The target was a probable molybdenum cofactor guanylyltransferase from Bacillota, possibly a single domain of that protein. The site lay mostly near its C-terminus, where a helix bearing Glu189, Asp190, Met193, Lys196 and Phe197 adjoined a loop running from His178 to Asn184. Ile125, Tyr128, Glu169 and Arg173 completed the surface.

Target sequence: MDKLSLTAVLLAGGDSKRMGTNKAFLALEGRNLVDIVFEKLDSLFSEVIVVTDRLDEFAYLPARVTTDLLNEGEKNALRGIHAGLTLSSHSSCFAVACDMPFLALSLIHCMSRFAGEFDVVVPRIGPYYQPLFAFYNKTTLEVINRQLENKKLKIVDFYSGLRLKEIGEETVRSFDPHMLSFYNINTKEDYLMAKKFYDPGKSALF

Starting binder, a nanobody: EVQLVESGGGLVQAGGSLRLSCVASGIDVDLLNLAWYRQPPGNERDWVATILKDFIVYADSVKGRFTVSRDNAKNTLYLQMNSLEPEDTATYYCWDRFYKIWGQGTLVTVSS

Structure prediction before any mutation:
């Protein structure tokens, strides 16, 4: 499959205090989460930009590794999206966190068809958007800048007034019936299930 | 609208058994990422078990005593609790990860 002429922005920032270690480097069958996610993105996207506050830890990746481009304020995911969009060689970026190792590439490919027509292409499951599994066009940069200046607005508040393509649950489930794309690892319980799910015949419980 | 309703709680003697139910509506139960949590009196909610697809994981405190199962025809998740101890006394909740919904809970009291 030819790679998309689009950018993936891999958000690999922050410590996971609940996990007691940087969860990017938790392993599933000997492969770190960040490596699993990076390999999937690299297979589909012509460009991958890794945004992290730990440049030295991610320097081994064969991709552009950067911090966010803002010197002040609290770190947050919107700063990572801003950096990726600013540095991208393409007009639209797929933003995703490194703690989501079960990405369905076919779903991402389906979503990418709308990336040229809309400011944001984002799944919605019930009342909840998936803003860290979504395409953002460079046209969103001005709105992102205003939201960062106004501090701490929810990502979904930023969608107001934008050309938004919602990807509904029926479409999501046609590519990913159990919505594993949105399974993020935040807790030891999440990791325990992920280990079992990733290799269910060989996984031991903790 | 997706909804979860727990039932089956009650008073049971130590060493006894109970089966809790979590009935889903608005979606097939096998499409949910469901968990059982419990909240002992005066304490925070503790994770008990999770089911996703056909994979089940348990908290160490209940492993070997509690069993999760699913009946798709009744759209119901079960928690079979055996060898109950007074420390299992809690309100038990069913929760779904993707819809971020809780049931209203069912009280289990284990008397010594």
């Amino acid at each position: 499959m030819d790679k998309l002429s689009l950018t993936a922005v891999l958000l690999a920032g922050g410590d996971s205090k609940r996990m007691g270690t940087n969860k990017a480097f938790l392993a599933l069958e000997g492969r770190n989460l960040v490596d699993i996610v990076f390999e999937k993105l690299d297979s589909l996207f012509s460009e991958v930009i890794v945004v992290t506050d730990r440049l030295d830890e991610f320097a081994y990746l064969p991709a552009r590794v950067t911090t966010d481009l803002l010197n002040e304020g609290e770190k947050n995911a919107l700063r990572g999206i801003h950096a990726g969009l600013t540095l991208s060689s393409h007009s639209s970026c797929f933003a995703v966190a490194c703690d989501m190792p079960f990405l369905a590439l076919s779903l991402i490919h389906c979503m990418s068809r709308f990336a040229g027509e809309f400011d944001v292409v984002v799944p919605r499951i019930g009342p909840y958007y998936q803003p860290l599994f979504a395409f953002y066009n460079k046209t969103t940069l001005e709105v992102i800048n205003r939201q960062l200046e106004n501090k701490k607005l929810k990502i979904v508040d930023f969608y107001s007034g934008l050309r938004l393509k919602e990807i509904g649950e029926e479409t999501v489930r046609s590519f990913d019936p159990h919505m594993l794309s949105f399974y993020n690892i935040n807790t030891k319980e999440d990791y325990l299930m992920a280990k079992k799910f990733y290799d269910p015949g060989k996984s031991a419980l903790f | 609208e997706v909804q979860l309703v727990e039932s089956g709680g009650g008073l049971v003697q130590a060493g006894g058994s109970l089966r809790l139910s979590c009935v889903a509506s608005g979606i097939d139960v096998d499409l949910l990422n469901l968990a059982w949590y419990r909240q002992p009196p005066g304490n925070e909610r503790d994770w008990v078990a999770t089911i996703l697809k056909d994979f089940i994981v348990y908290a160490d405190s209940v492993k070997g005593r509690f069993t999760v199962s699913r009946d798709n025809a009744k759209n119901t998740l079960y928690l079979q609790m055996n060898s109950l101890e007074p420390e299992d006394t809690a309100t038990y909740y069913c929760w779904d990860r993707f819809y971020k919904i809780w049931g209203q809970g069912t009280l289990v009291t284990v008397s010594s």

Both chains were numbered sequentially, without an antibody scheme, so every target residue named here is numbered above 120 and every binder residue below it. All structures and binding outcomes came from computation, and none was measured. Each variant was compared with its parent, the best design up to that point.

## T50I and R97S

The binder's Thr50, in CDR2, rested on the target's Met193. Arg97, in CDR3, lay against Tyr183, hydrogen-bonded to the Asn184 backbone and formed a salt bridge with Asp190. With T50I and R97S, the binder was predicted to bind far less avidly than the parent. No reliable pose emerged. Serine is too short and lacks the charge to replace arginine's polar contacts, a plausible cause, although T50I may have contributed.

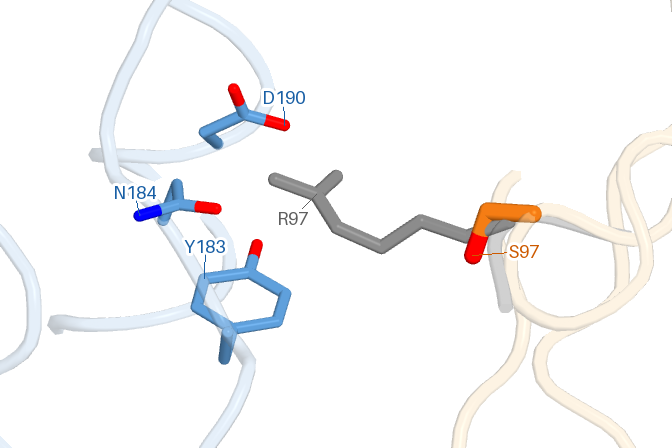
R97S beside the target's Tyr183, Asn184 and Asp190, with the old side chain gray, the new one orange and target residues blue. In every panel, a dashed line is a polar contact in that particular model; the text goes by what most predictions agree on, which may be fewer bonds.

## I51M and Y99W

Ile51 of CDR2 only grazed the target's Met193, whereas Tyr99 of CDR3 packed against Ile125 and Glu169 and hydrogen-bonded to Glu169 and Arg173. Next to the parent, the variant with I51M and Y99W bound worse in the model. Met51 remained peripheral. Trp99 added contact with Gly126 but lost the bond to Arg173. A hydroxyl can both donate and accept hydrogen bonds, while an indole nitrogen only donates, which may explain the decline, though the changes were not separated.

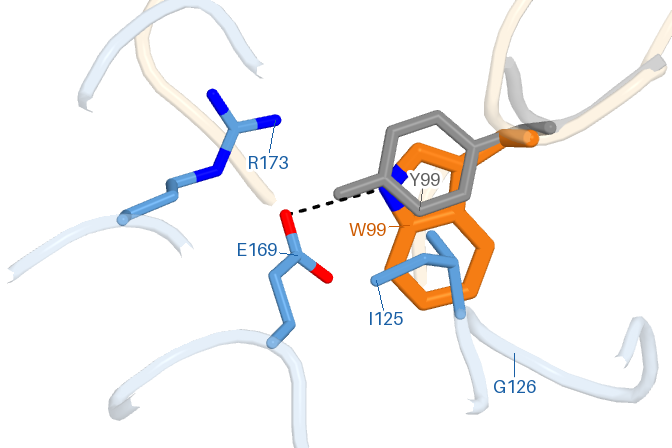
Y99W with the target's Ile125, Gly126, Glu169 and Arg173.

## F55D and I56T

In CDR2, Phe55 lay on the target's Met193 and Phe197, and Ile56 brushed Met193 and Lys196. With F55D and I56T, affinity was estimated to be close to the parent's. Asp55 packed against Lys196 instead, and Thr56 made a backbone hydrogen bond to it. Polar contacts may have offset the lost aromatic packing. Neither change was kept.

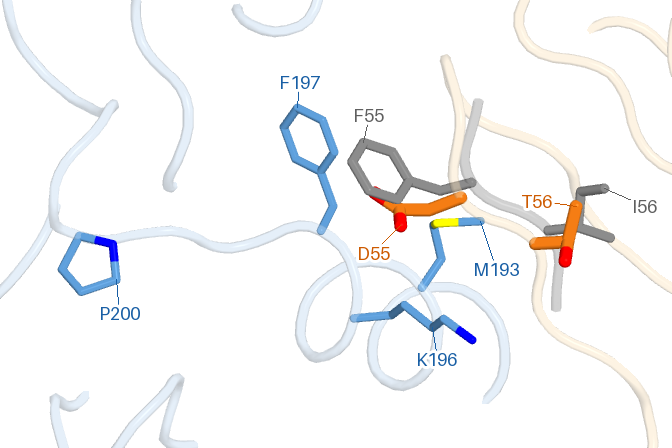
F55D and I56T near the target's Met193, Lys196 and Phe197.

## K53M

Lys53 of CDR2 packed against the target's His178 and Phe197. The K53M complex was predicted to hold together more tightly than the parent's. Met53 retained both contacts and also reached Leu180. Methionine offers a similarly flexible chain without a charge, which probably suited these largely nonpolar neighbours. This variant became the parent.

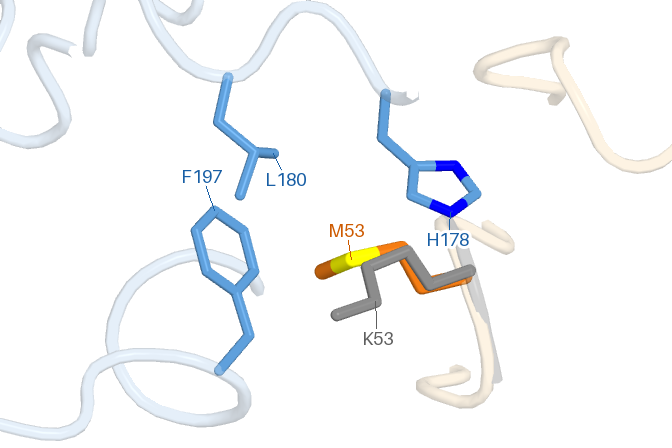
K53M with the target's His178, Leu180 and Phe197.

## F98V and Y99I

In CDR3, Phe98 rested on the target's Met179, while Tyr99 touched Ile125 and bonded to Glu169 and Arg173. The computed effect of F98V with Y99I was to reduce binding greatly. Val98 still met Met179, but Ile99 kept only Ile125, and a new contact between the binder's Ile27 and Arg173 did not compensate. Losing both tyrosine hydrogen bonds was a likely cause, with the smaller side chain at 98 possibly adding to it.

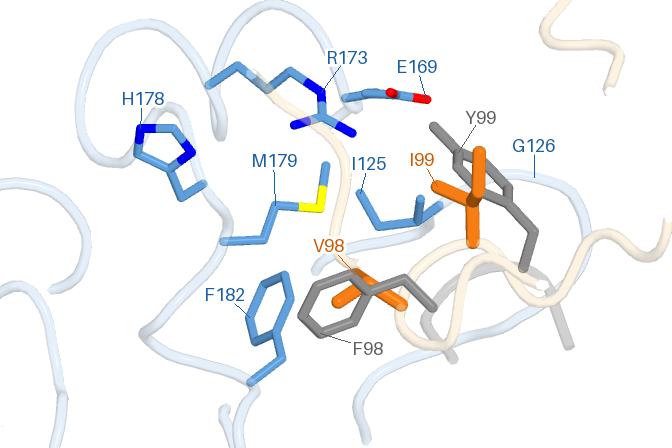
F98V and Y99I near the target's Ile125, Glu169, Arg173 and Met179.

## L52F and K100R

Leu52 of CDR2 sat among the target's Tyr183, Met193 and Phe197, and Lys100 of CDR3 lay on Tyr128. Together, L52F and K100R were a predicted improvement on the parent. Phe52 kept leucine's partners and added His178 and Leu180, while Arg100 simply stayed on Tyr128. The larger ring seemed to fill the hydrophobic patch between loop and helix, although this pair alone could not assign the credit. Both changes were carried forward.

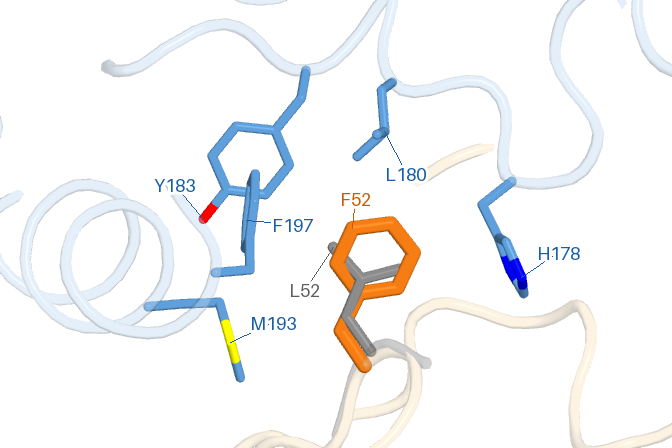
L52F among the target's His178, Leu180, Tyr183, Met193 and Phe197.

## R97K

The binder's Arg97 packed on the target's Tyr183, bonded to both backbone and side chain of Asn184, and paired with Asp190. With R97K, the binder was expected to bind more avidly than the parent. Lysine preserved all of these interactions, and nearby Phe98 gained Tyr183 while Tyr99 gained Met179. The smaller charged group may have let CDR3 settle closer. The change was retained.

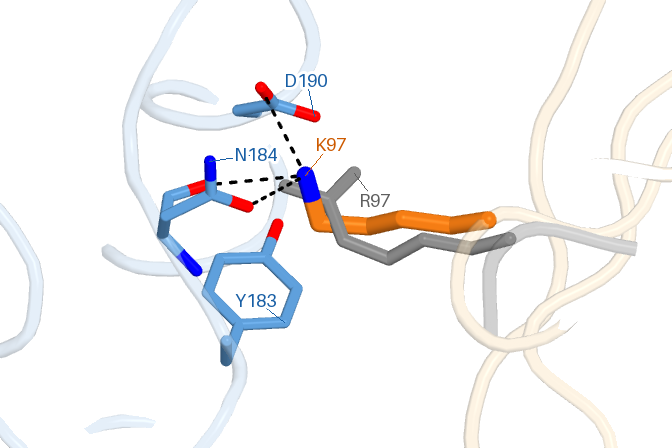
R97K with the target's Tyr183, Asn184 and Asp190.

## F52R

The binder's Phe52 contacted the target's His178, Leu180, Tyr183, Met193 and Phe197. Next to the parent, the F52R variant was modelled as binding far worse. Arg52 hydrogen-bonded to the His178 backbone but let go of Leu180 and Tyr183, and the binder's Tyr99 lost Met179. One hydrogen bond apparently could not pay for poorer packing and a charge in a hydrophobic patch.

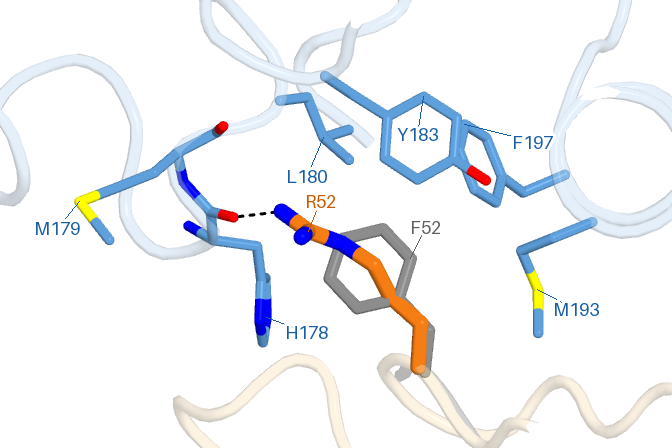
F52R near the target's His178, Leu180, Tyr183, Met193 and Phe197.

## R100I

The binder's Arg100 lay against the target's Tyr128. The R100I variant's affinity was estimated to be near the parent's. Isoleucine packed on the same ring, suggesting that this contact needed no positive charge. Arginine stayed.

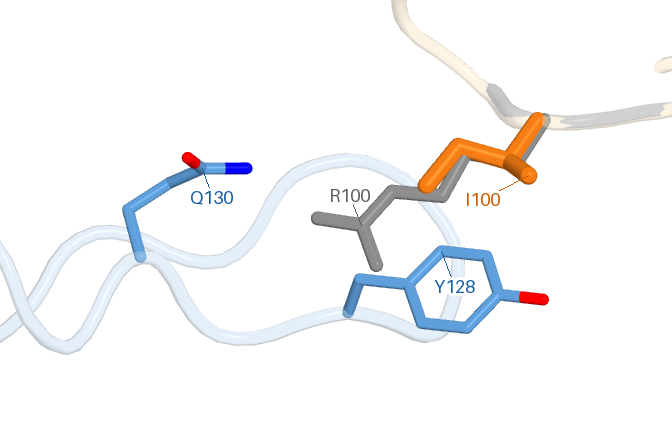
R100I beside the target's Tyr128 and Gln130.

## R100K

R100K restored the starting residue at the binder's contact with Tyr128. The complex was computed to be about as tight as the parent's. Lysine again lay on the ring, and the parent was unchanged. Because this reversal made no clear difference, the earlier paired gain probably came from L52F.

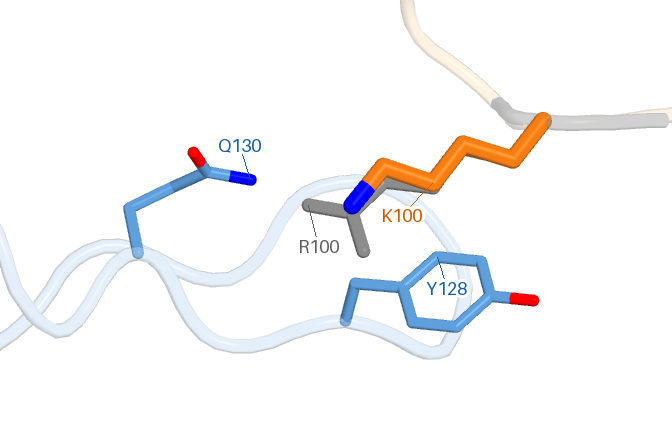
R100K beside the target's Tyr128 and Gln130.

## R100Y

R100Y put an aromatic side chain where the binder's arginine met Tyr128. It did essentially nothing to predicted binding and was not adopted. Tyr100 touched the same single partner, so the position appeared indifferent among basic, aliphatic and aromatic residues.

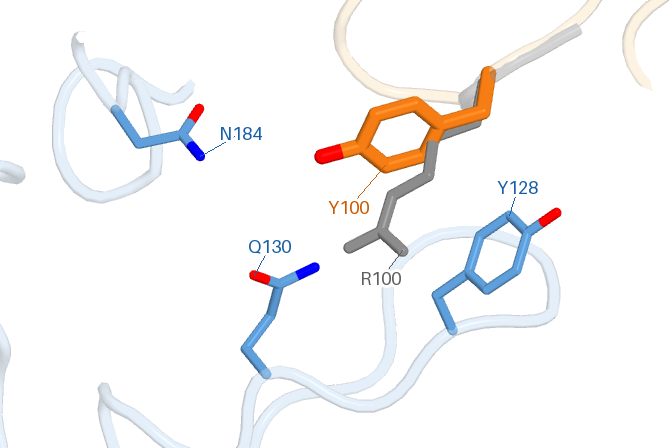
R100Y with the target's Tyr128, Gln130 and Asn184.

## D30S

Asp30 of CDR1 made only glancing contact with the target's His178. In the prediction, D30S amounted to no change from the parent. Serine was equally marginal, suggesting that the charge contributed little here. Aspartate remained.

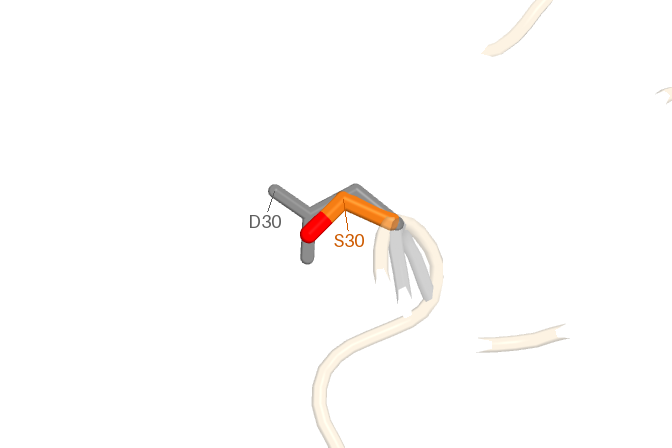
D30S, with no target residue close enough to be drawn.

## N33S

Asn33 of CDR1 lay just within reach of the target's Tyr183. With N33S, the binder was expected to bind about as avidly as the parent. Ser33 also skimmed Tyr183, and the binder's framework Tyr37 gained a hydrogen bond to Glu189. That extra bond brought no evident benefit, and the change was dropped.

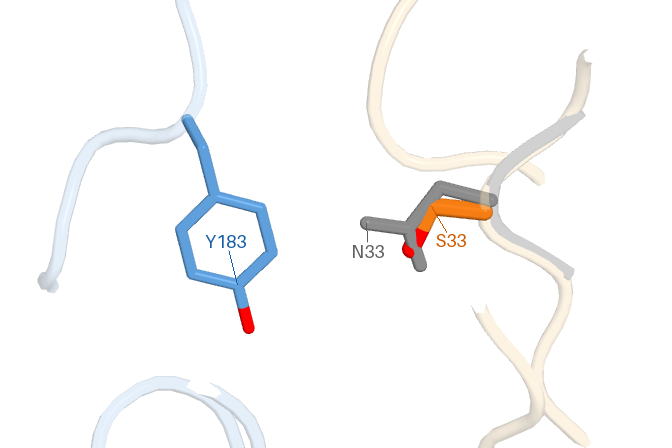
N33S near the target's Tyr183.

## M53Y and F98D

The binder's Met53 packed on the target's His178 and Phe197, and Phe98 on Met179 and Tyr183. Next to the parent, the variant with M53Y and F98D bound far worse in the model. The pose shifted: Tyr53 exchanged Phe197 for Met179, Asp98 found no stable partner, Phe52 lost His178, and Phe55 reached the target's Lys202. Either a carboxylate facing a nonpolar surface or added bulk at 53 could have displaced the binder.

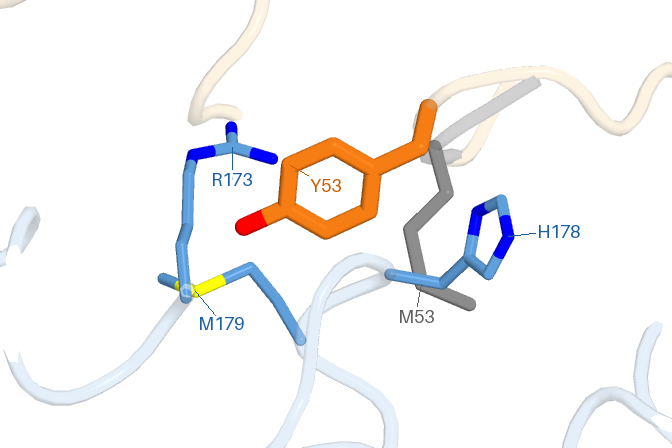
M53Y near the target's Arg173, His178 and Met179, with the old binder laid onto the new pose.

## F98I

Here the binder's Phe98, resting on Met179 and Tyr183, was changed alone. The F98I variant's affinity was estimated to be close to the parent's. Yet Ile98 only grazed the target's Ile125, Arg173, His178 and Met179, and the binder's Tyr99 lost Met179. The contacts did not explain this tolerance, but the ring itself seemed dispensable. Phenylalanine was kept.

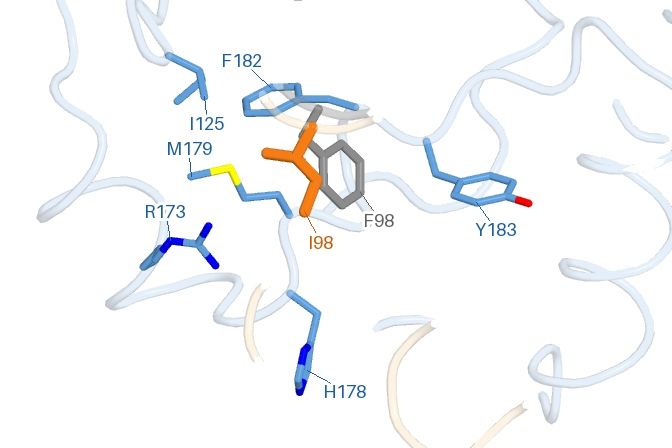
F98I near the target's Ile125, Arg173, His178, Met179 and Tyr183.

## F55D

In this parent, the binder's Phe55 lay across the target's Met193, Lys196 and Phe197. With F55D alone, the complex was predicted to be about as tight as the parent's. Asp55 kept all three contacts, and the binder's Met53 regained Leu180. The position was probably exposed enough to accept a charge, especially beside Lys196. The change was not retained.

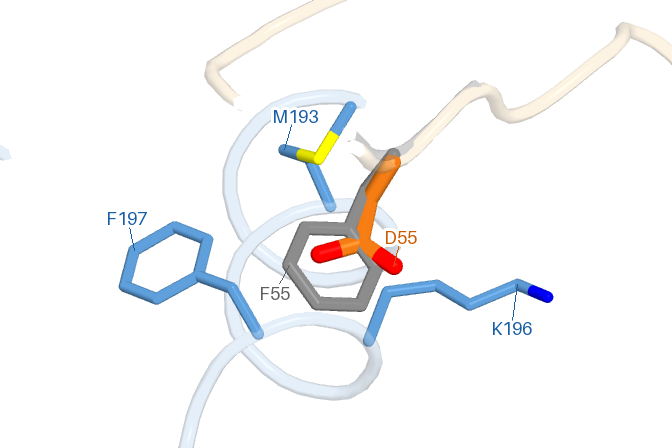
F55D with the target's Met193, Lys196 and Phe197.

## I27P and F98N

Ile27 of CDR1 lightly touched the target's Glu169 and Arg173, while Phe98 packed on Met179 and Tyr183. The computed effect of I27P with F98N was a large reduction in binding. The variant could not be placed with confidence. Proline may have distorted CDR1, or polar asparagine may have suited the surface around Met179 poorly, and the two could not be told apart.

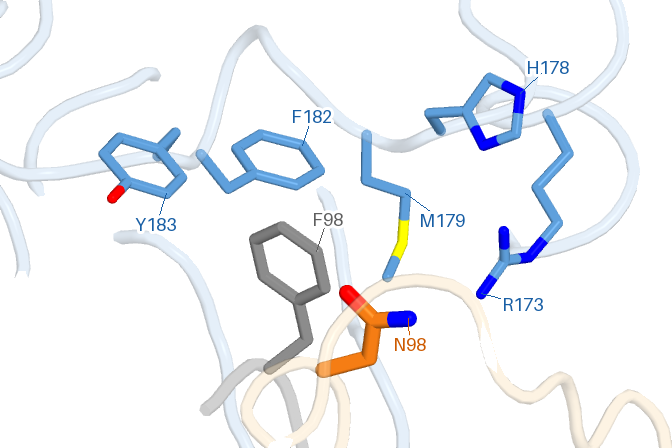
F98N near the target's Arg173, His178, Met179, Phe182 and Tyr183, with the variant laid onto the earlier design's pose.

## D30A and Y58H

The binder's Asp30 brushed the target's His178, and Tyr58 of CDR2 brushed Leu192. D30A with Y58H represented no appreciable predicted change from the parent. Both replacements stayed at the fringe, where they presumably had little to gain or lose. Neither was kept.

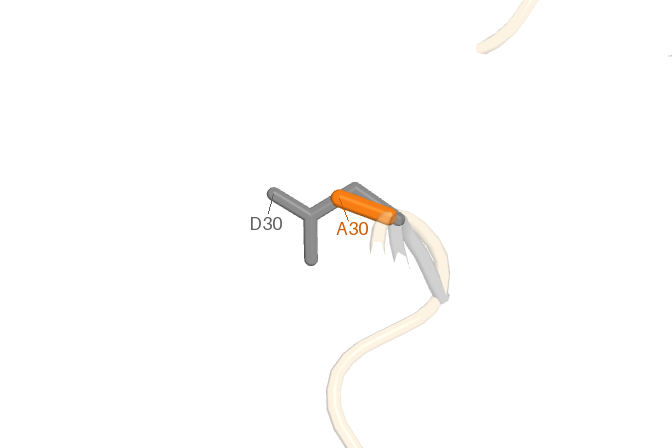
D30A, with no target residue near enough to be drawn.

## The resulting design

The best design carried L52F, K53M, R97K and K100R. It had a confidently modelled interface and was predicted to bind far better than the starting nanobody.

Final sequence: EVQLVESGGGLVQAGGSLRLSCVASGIDVDLLNLAWYRQPPGNERDWVATIFMDFIVYADSVKGRFTVSRDNAKNTLYLQMNSLEPEDTATYYCWDKFYRIWGQGTLVTVSS

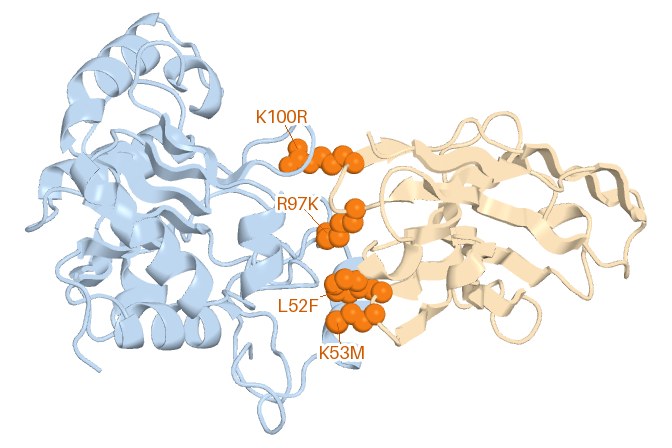
The whole final complex, with the target pale blue, the binder pale orange and side chains differing from the start as orange spheres.

The predictions favored a hydrophobic CDR2 paired with specific polar contacts from CDR3. Binder position 52 did best with phenylalanine, spanning the target's His178, Leu180, Tyr183, Met193 and Phe197, and position 53 with uncharged, flexible methionine. Position 97 favored a positive charge reaching Asn184 and Asp190, lysine over arginine. Position 99 favored tyrosine, which bonded to both Glu169 and Arg173, and position 98 accepted hydrophobic phenylalanine or isoleucine near Met179. The binder's Trp47, Thr50 and Val57 also packed along the target's helix, but none was varied alone.

Positions 30, 33, 55 and 100 tolerated the replacements tried. The clearest thing to avoid was arginine in the hydrophobic patch at 52. Serine at 97, polar residues at 98 and loss of Tyr99 also accompanied weaker predicted binding, though always alongside a second change.